The target is a UBP-type domain-containing protein, and the sequence shown may be just one domain of it.

Target sequence: MPQTACTHTDQIETVEPSAKGCEECLKMGDTWIHLRLCRSCGHVGCCDSSKNKHASKHFGQTNHPIVQSFEPGEDWLWCYIDNTYVEA

Starting nanobody sequence: EVQLVESGGGVVQPGGSLRLSCAASGFTSDLYSMYWYRQAAGIERELIAAIYWNDVTYYVDSVKGRFTISRDNSENTMYLQMNSLRAEDTGLYYCATYPRLDPDGVEFYWGQGTLVTVSS

This is the structural model for those sequences.
């Protein structure tokens, strides 16, 4: 089944964003395109269209599966494990 | 359709100033991050400045303190004030944006470029 419902929504927490931009990019003085908010811990990282891809690297380091758009007017959730949008 | 049009380029002596404009149209939302790139002859475009939707700004080290990015959302126009220009600033200057229309966004929209020549 190429499309499956996500089973990781129990890992969504109430979180506080870690920074106003990509946390790692701000520290190193670099740029991002779009922001993502980790819904397990509040990490703010840059999207996969960005040079550094810190949000997906954060997933690789922590296995936190659910990310939310951190762009104005967007509230969608994405699961890195199931590769699908998630409803919370 | 998103369209970006740069203007304000020209010929200027070292130490001079120019103000570039990027007029934007076709957006479905009021807030986007906007970027300035430049391309010298024979090299790839390089990002030099950005202004994000929450007004955070970014500058590469070679332009910090000399260039200032700003925007006027009521006119859908972004600006790059360039002071203390040097010969190495010569190049084609592009504005760009990356709309937030889907989770992995897809296209940068680019202007046609405006030429800046710094020469004595």

The site on the target includes a loop from Gly29 to His34, the strand residue Arg36, a second loop carrying Phe70, Glu71, Pro72 and Glu74, and an aromatic patch around Trp76 and Tyr85. The nanobody meets it mainly through CDR2 and CDR3. Residues are numbered sequentially along each chain, without an antibody scheme. All structures and binding effects here are computed, and only experiments could confirm them. Each candidate is made from the template, the best design so far, and compared with it.

What happens with the swap D102G in CDR3?

The candidate comes out ahead in the prediction and becomes the template. Neither aspartate nor glycine holds a steady contact here, and the binder's Tyr35 stops resting against target Ile33, so the contacts do not explain the gain. Glycine may let the loop bend more comfortably.

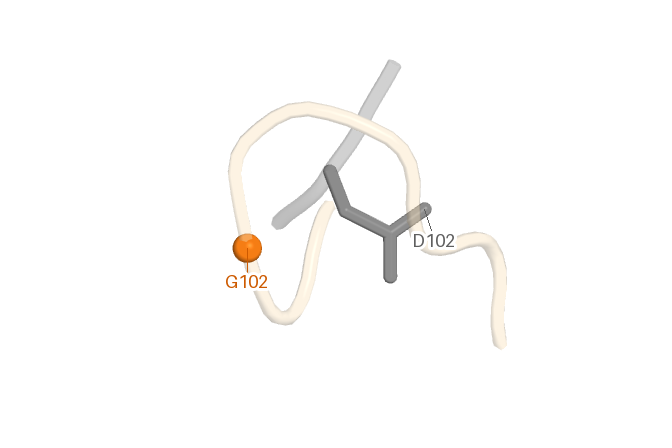
In this view of D102G, the old side chain is gray and the new residue orange, while target residues, blue in close-ups, are too distant to be drawn. Each close-up shows one of several predicted models, with close polar atoms joined by dashes; the discussion ignores those that don't recur across predictions.

How do W53S and Y58W, both in CDR2, fare together?

The prediction puts them far behind. In the template, Trp53 hydrogen-bonds to target Glu71 and lies against Pro72, while the binder's Tyr58 covers target Gly29, Asp30 and Thr31. With one ring removed and the other enlarged, the nanobody cannot be placed reliably. Either swap could be responsible.

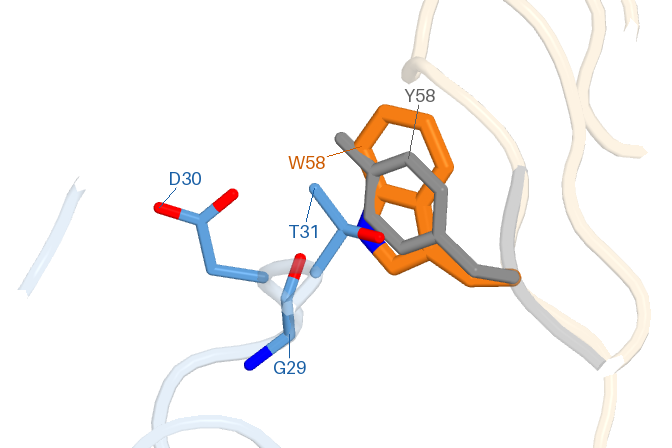
Y58W is laid onto the template's pose beside target Gly29, Asp30 and Thr31.

What does Y58L do by itself?

It comes out behind in the prediction. Leucine keeps contact with target Thr31 and reaches Trp32, but gives up Gly29 and Asp30. The binder's Tyr52 also loses its hydrogen bond to target Thr31. A shorter, purely hydrophobic side chain may be a poorer match for this polar stretch of loop.

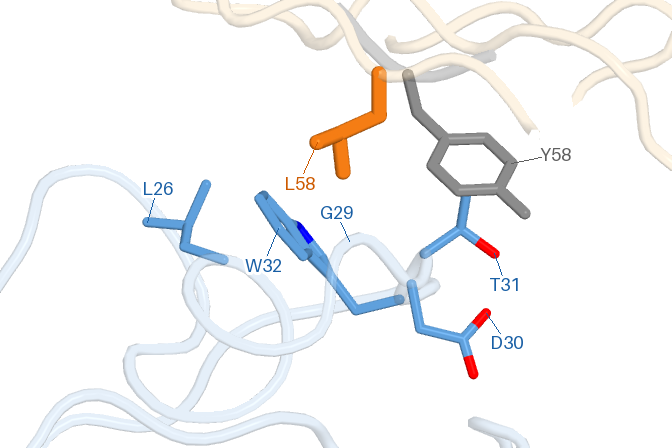
Y58L is shown with target Leu26 and Gly29 through Trp32.

What if A50M in CDR2 is paired with P103L in CDR3?

This candidate falls far behind in the prediction and has no dependable binding pose. The binder's Ala50 only grazes target Thr31, whereas its Pro103 sits against target Trp76 and Tyr85. Methionine could crowd the interface, and leucine removes proline's restraint on the backbone, but their effects cannot be separated.

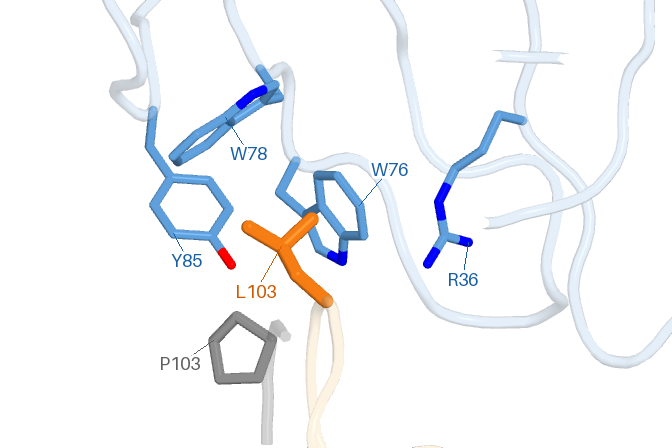
P103L is overlaid on the template's pose near target Arg36, Trp76, Trp78 and Tyr85.

How about W53I in CDR2 with D104L in CDR3?

The pair lands far behind in the prediction, with its placement on the target uncertain. The template's Asp104 has no steady partner, while its Trp53 engages target Glu71 and Pro72. That casts suspicion on losing the tryptophan, although this candidate cannot establish the cause.

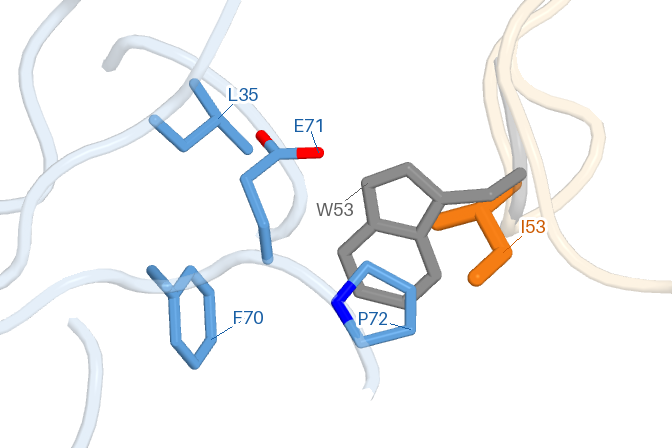
W53I is laid onto the template's pose with target Leu35, Phe70, Glu71 and Pro72.

What follows from Y52F in CDR2 and R100D in CDR3?

Together they come out ahead in the prediction, and both enter the template. The binder's Phe52 still leans on target Trp32 but, lacking a hydroxyl, loses the hydrogen bonds to Thr31 and the Trp32 backbone. The binder's Arg100 forms a salt bridge with target Glu74 while lying near the positive Arg36. Aspartate reverses this, bridging to Arg36 while lying near the negative Glu74, and adds a backbone hydrogen bond to target His34.

Elsewhere, binder Trp53 gains contact with target Phe70, and binder Tyr58 leaves target Gly29. Arg36 may be the more useful charge partner, but this result belongs to both swaps.

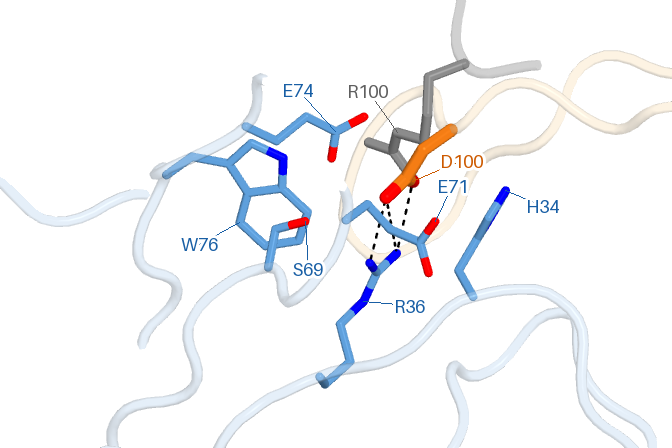
R100D appears among target residues including His34, Arg36 and Glu74.

What happens when D100R restores the arginine alone?

The prediction places it behind the template. Arginine only brushes target His34, and the salt bridge to Arg36 and backbone hydrogen bond to His34 disappear. Since the binder's Phe52 is unchanged, this isolates a predicted preference for aspartate over arginine.

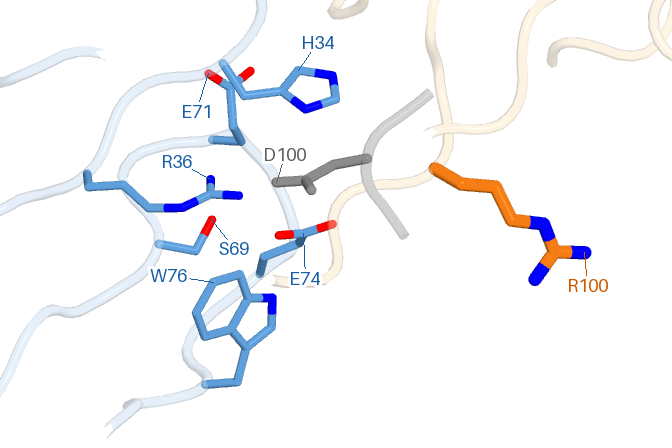
D100R is shown near target His34, Arg36, Glu71 and Glu74.

How does Y58R in CDR2 compare?

It comes out far behind in the prediction. Arginine touches target Leu26 and Thr31, where tyrosine touches Asp30 and Thr31. The binder's Val56 also loses target Trp32, though its Tyr35 and Phe52 gain contacts with target Ile33 and Thr31, respectively. A positive charge might seem suited to Asp30, yet no salt bridge forms, and losing that neighbor may be part of the cost.

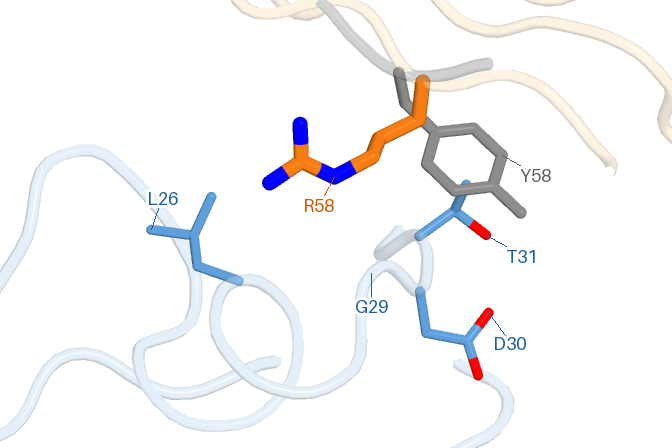
Y58R is drawn with target Leu26, Gly29, Asp30 and Thr31.

What does an aromatic ring do in CDR3, with D100Y?

The candidate drops far behind in the prediction, and no trustworthy pose emerges. Tyrosine cannot reproduce aspartate's salt bridge to target Arg36, and its ring may be hard to fit beside target His34 and Glu74.

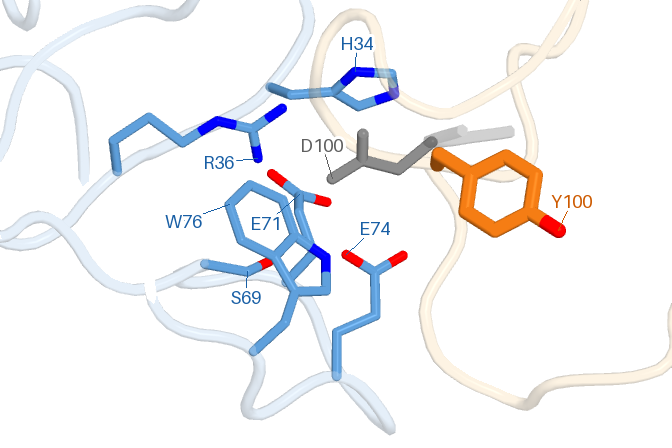
D100Y is superimposed on the template's pose near target His34, Arg36 and Glu74.

And a small polar side chain, with D100T?

Threonine comes out behind in the prediction. It keeps none of aspartate's steady contacts with target His34, Arg36 and Glu74, and the binder's Gly102 loses a backbone hydrogen bond it makes to Arg36 in the template. Similar size without the charge seems insufficient to hold this part of CDR3 in place.

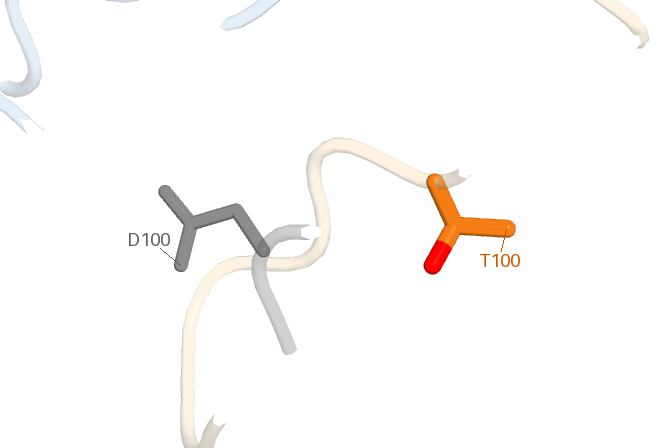
D100T is shown with the template laid onto the new pose and no target residue near enough to draw.

What is the effect of W53I alone?

The prediction leaves it far behind. The template's Trp53 spreads across target Phe70, Glu71 and Pro72 and hydrogen-bonds to Glu71. Isoleucine has neither a broad ring nor a side-chain hydrogen-bond donor, which may be why the nanobody finds no convincing position. This swap is thus costly even without D104L.

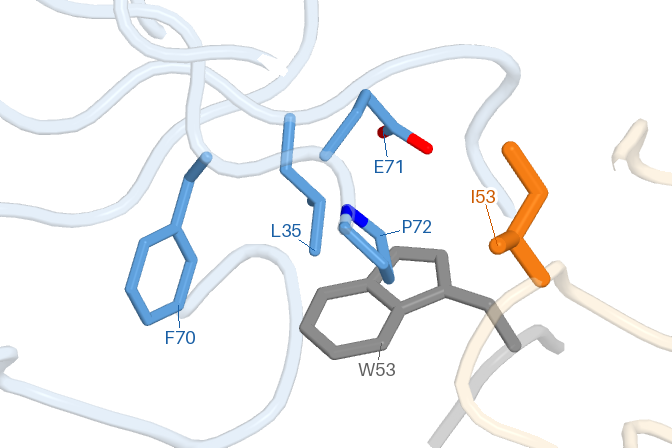
W53I is shown beside target Leu35, Phe70, Glu71 and Pro72.

Where does L101F in CDR3 leave the design?

It ends up far behind in the prediction, without a reliable pose. The binder's Leu101 makes only glancing contact with target Tyr85, so lost contacts explain little. The larger, stiffer phenylalanine may disturb the shape of the loop.

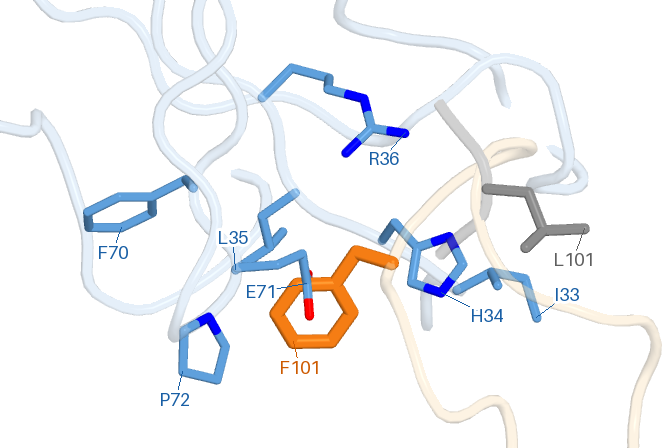
L101F is laid onto the template's pose near target Ile33 through Arg36 and Phe70 through Pro72.

What comes of P99R, also in CDR3?

This swap moves ahead in the prediction and joins the template. Proline and arginine each just skim target His34. Meanwhile, binder Trp53 no longer presses against target Glu71, and binder Val106 leaves target His34. These contacts do not account for the gain, although releasing proline's backbone constraint might help neighboring residues settle.

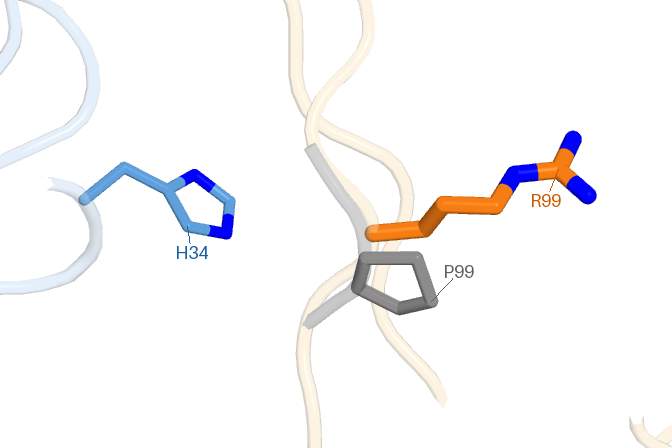
P99R is shown next to target His34.

How does this template respond to D100S?

The candidate comes out far behind in the prediction. Serine hydrogen-bonds to target His34 and Glu74, but target Arg36 loses both the salt bridge and its bond to the binder's Gly102 backbone. Binder Trp53 settles back against target Glu71, and binder Asp104 gains a backbone hydrogen bond to target Ser49 while approaching the like-charged Asp48. Arginine, tyrosine, threonine and serine all trail aspartate, suggesting that the negative charge facing Arg36 is what matters.

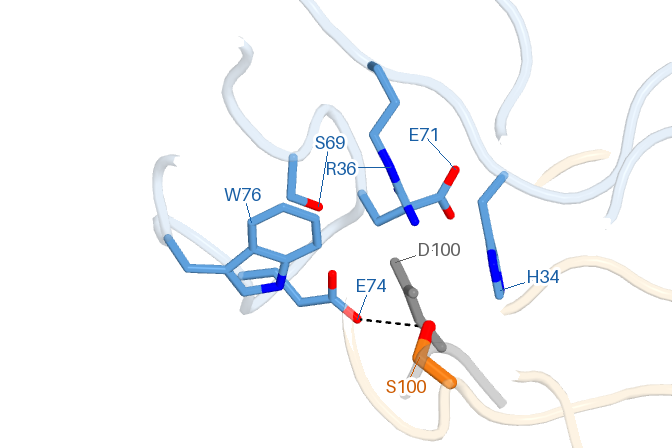
D100S is drawn among target residues including His34, Arg36 and Glu74.

What does P103A change in CDR3?

It puts the design far behind in the prediction. Proline nestles against target Trp76, Trp78 and Tyr85, whereas the alanine candidate adopts a different pose, with Ala103 making a backbone hydrogen bond to target His34. Proline rings sit well on aromatic faces, so this one probably provides both a close fit and a defined loop shape.

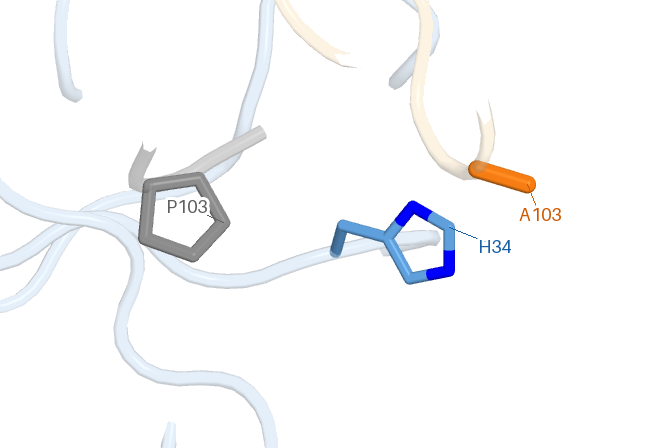
P103A is shown with target His34, the template being laid onto the new pose.

What about F52Y in CDR2 together with Y98V in CDR3?

The pair comes out ahead in the prediction, and both swaps are carried forward. The binder's Tyr52 stays against target Trp32 and regains hydrogen bonds to Thr31 and the Trp32 backbone. Its Val98 keeps tyrosine's contact with target Ile33, and adds both close contact and a backbone hydrogen bond with His34. The restored hydroxyl, the more compact valine or both could be helping.

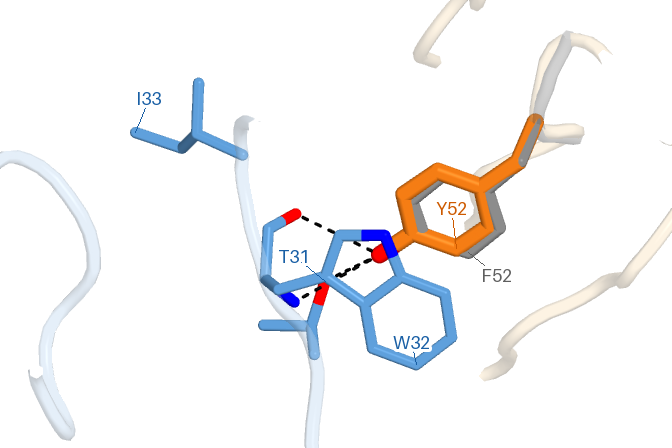
F52Y is shown with target Thr31, Trp32 and Ile33.

How does Y58Q in CDR2 fare?

It comes out about level in the prediction, so the template keeps tyrosine. Glutamine hydrogen-bonds to the backbone of target Asp30 and lies against Thr31 and Trp32. Binder Lys64 gains a hydrogen bond to the target's Gly29 backbone, and binder Tyr35 settles on target Ile33. In exchange, binder Tyr52 loses its bond to target Thr31, and binder Trp53 leaves target Phe70. Tyrosine and glutamine both engage Asp30, unlike leucine and arginine, which may explain why they fare better.

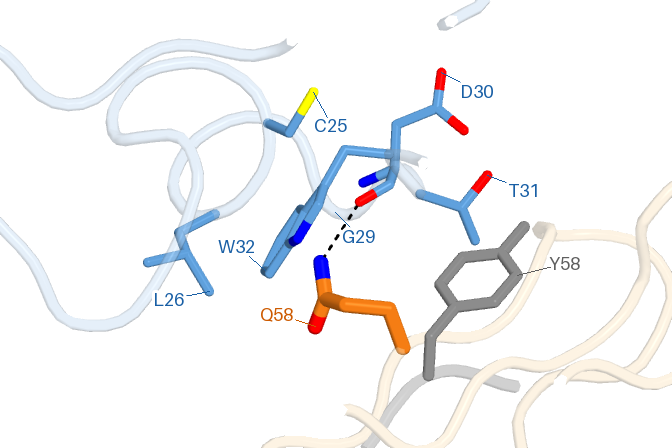
Y58Q is drawn with target Cys25, Leu26 and Gly29 through Trp32.

Which design is best overall?

The template carrying Y98V, P99R, R100D and D102G leads, and it comes out far ahead of the start in the prediction, with a confidently modelled interface. All its net changes lie in CDR3, since position 52 has returned to tyrosine.

Final sequence: EVQLVESGGGVVQPGGSLRLSCAASGFTSDLYSMYWYRQAAGIERELIAAIYWNDVTYYVDSVKGRFTISRDNSENTMYLQMNSLRAEDTGLYYCATVRDLGPDGVEFYWGQGTLVTVSS

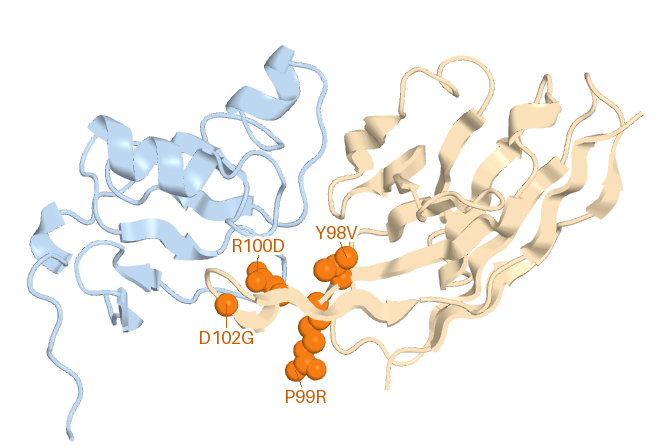
The whole final complex shows the target in pale blue and the binder in pale orange, with side chains that differ from the start as orange spheres.

What does this target want from a binder?

In CDR2, the predictions favor tryptophan at 53, covering target Phe70 and Pro72 and hydrogen-bonding to Glu71. The best design also sets Tyr52 against target Trp32, and position 58 suits an uncharged side chain with a polar group, tyrosine or glutamine, that reaches target Asp30.

In CDR3, they favor aspartate at 100 facing target Arg36, glycine at 102 with its backbone bonded to that same arginine, and proline at 103 on the target's Trp76, Trp78 and Tyr85. Valine at 98 fits beside target Ile33 and His34, though its benefit is seen only together with Tyr52. Arginine is preferred to proline at 99 for reasons the contacts leave open.

The predictions argue against isoleucine at 53, leucine or arginine at 58, removing the negative charge at 100, phenylalanine at 101 and alanine at 103.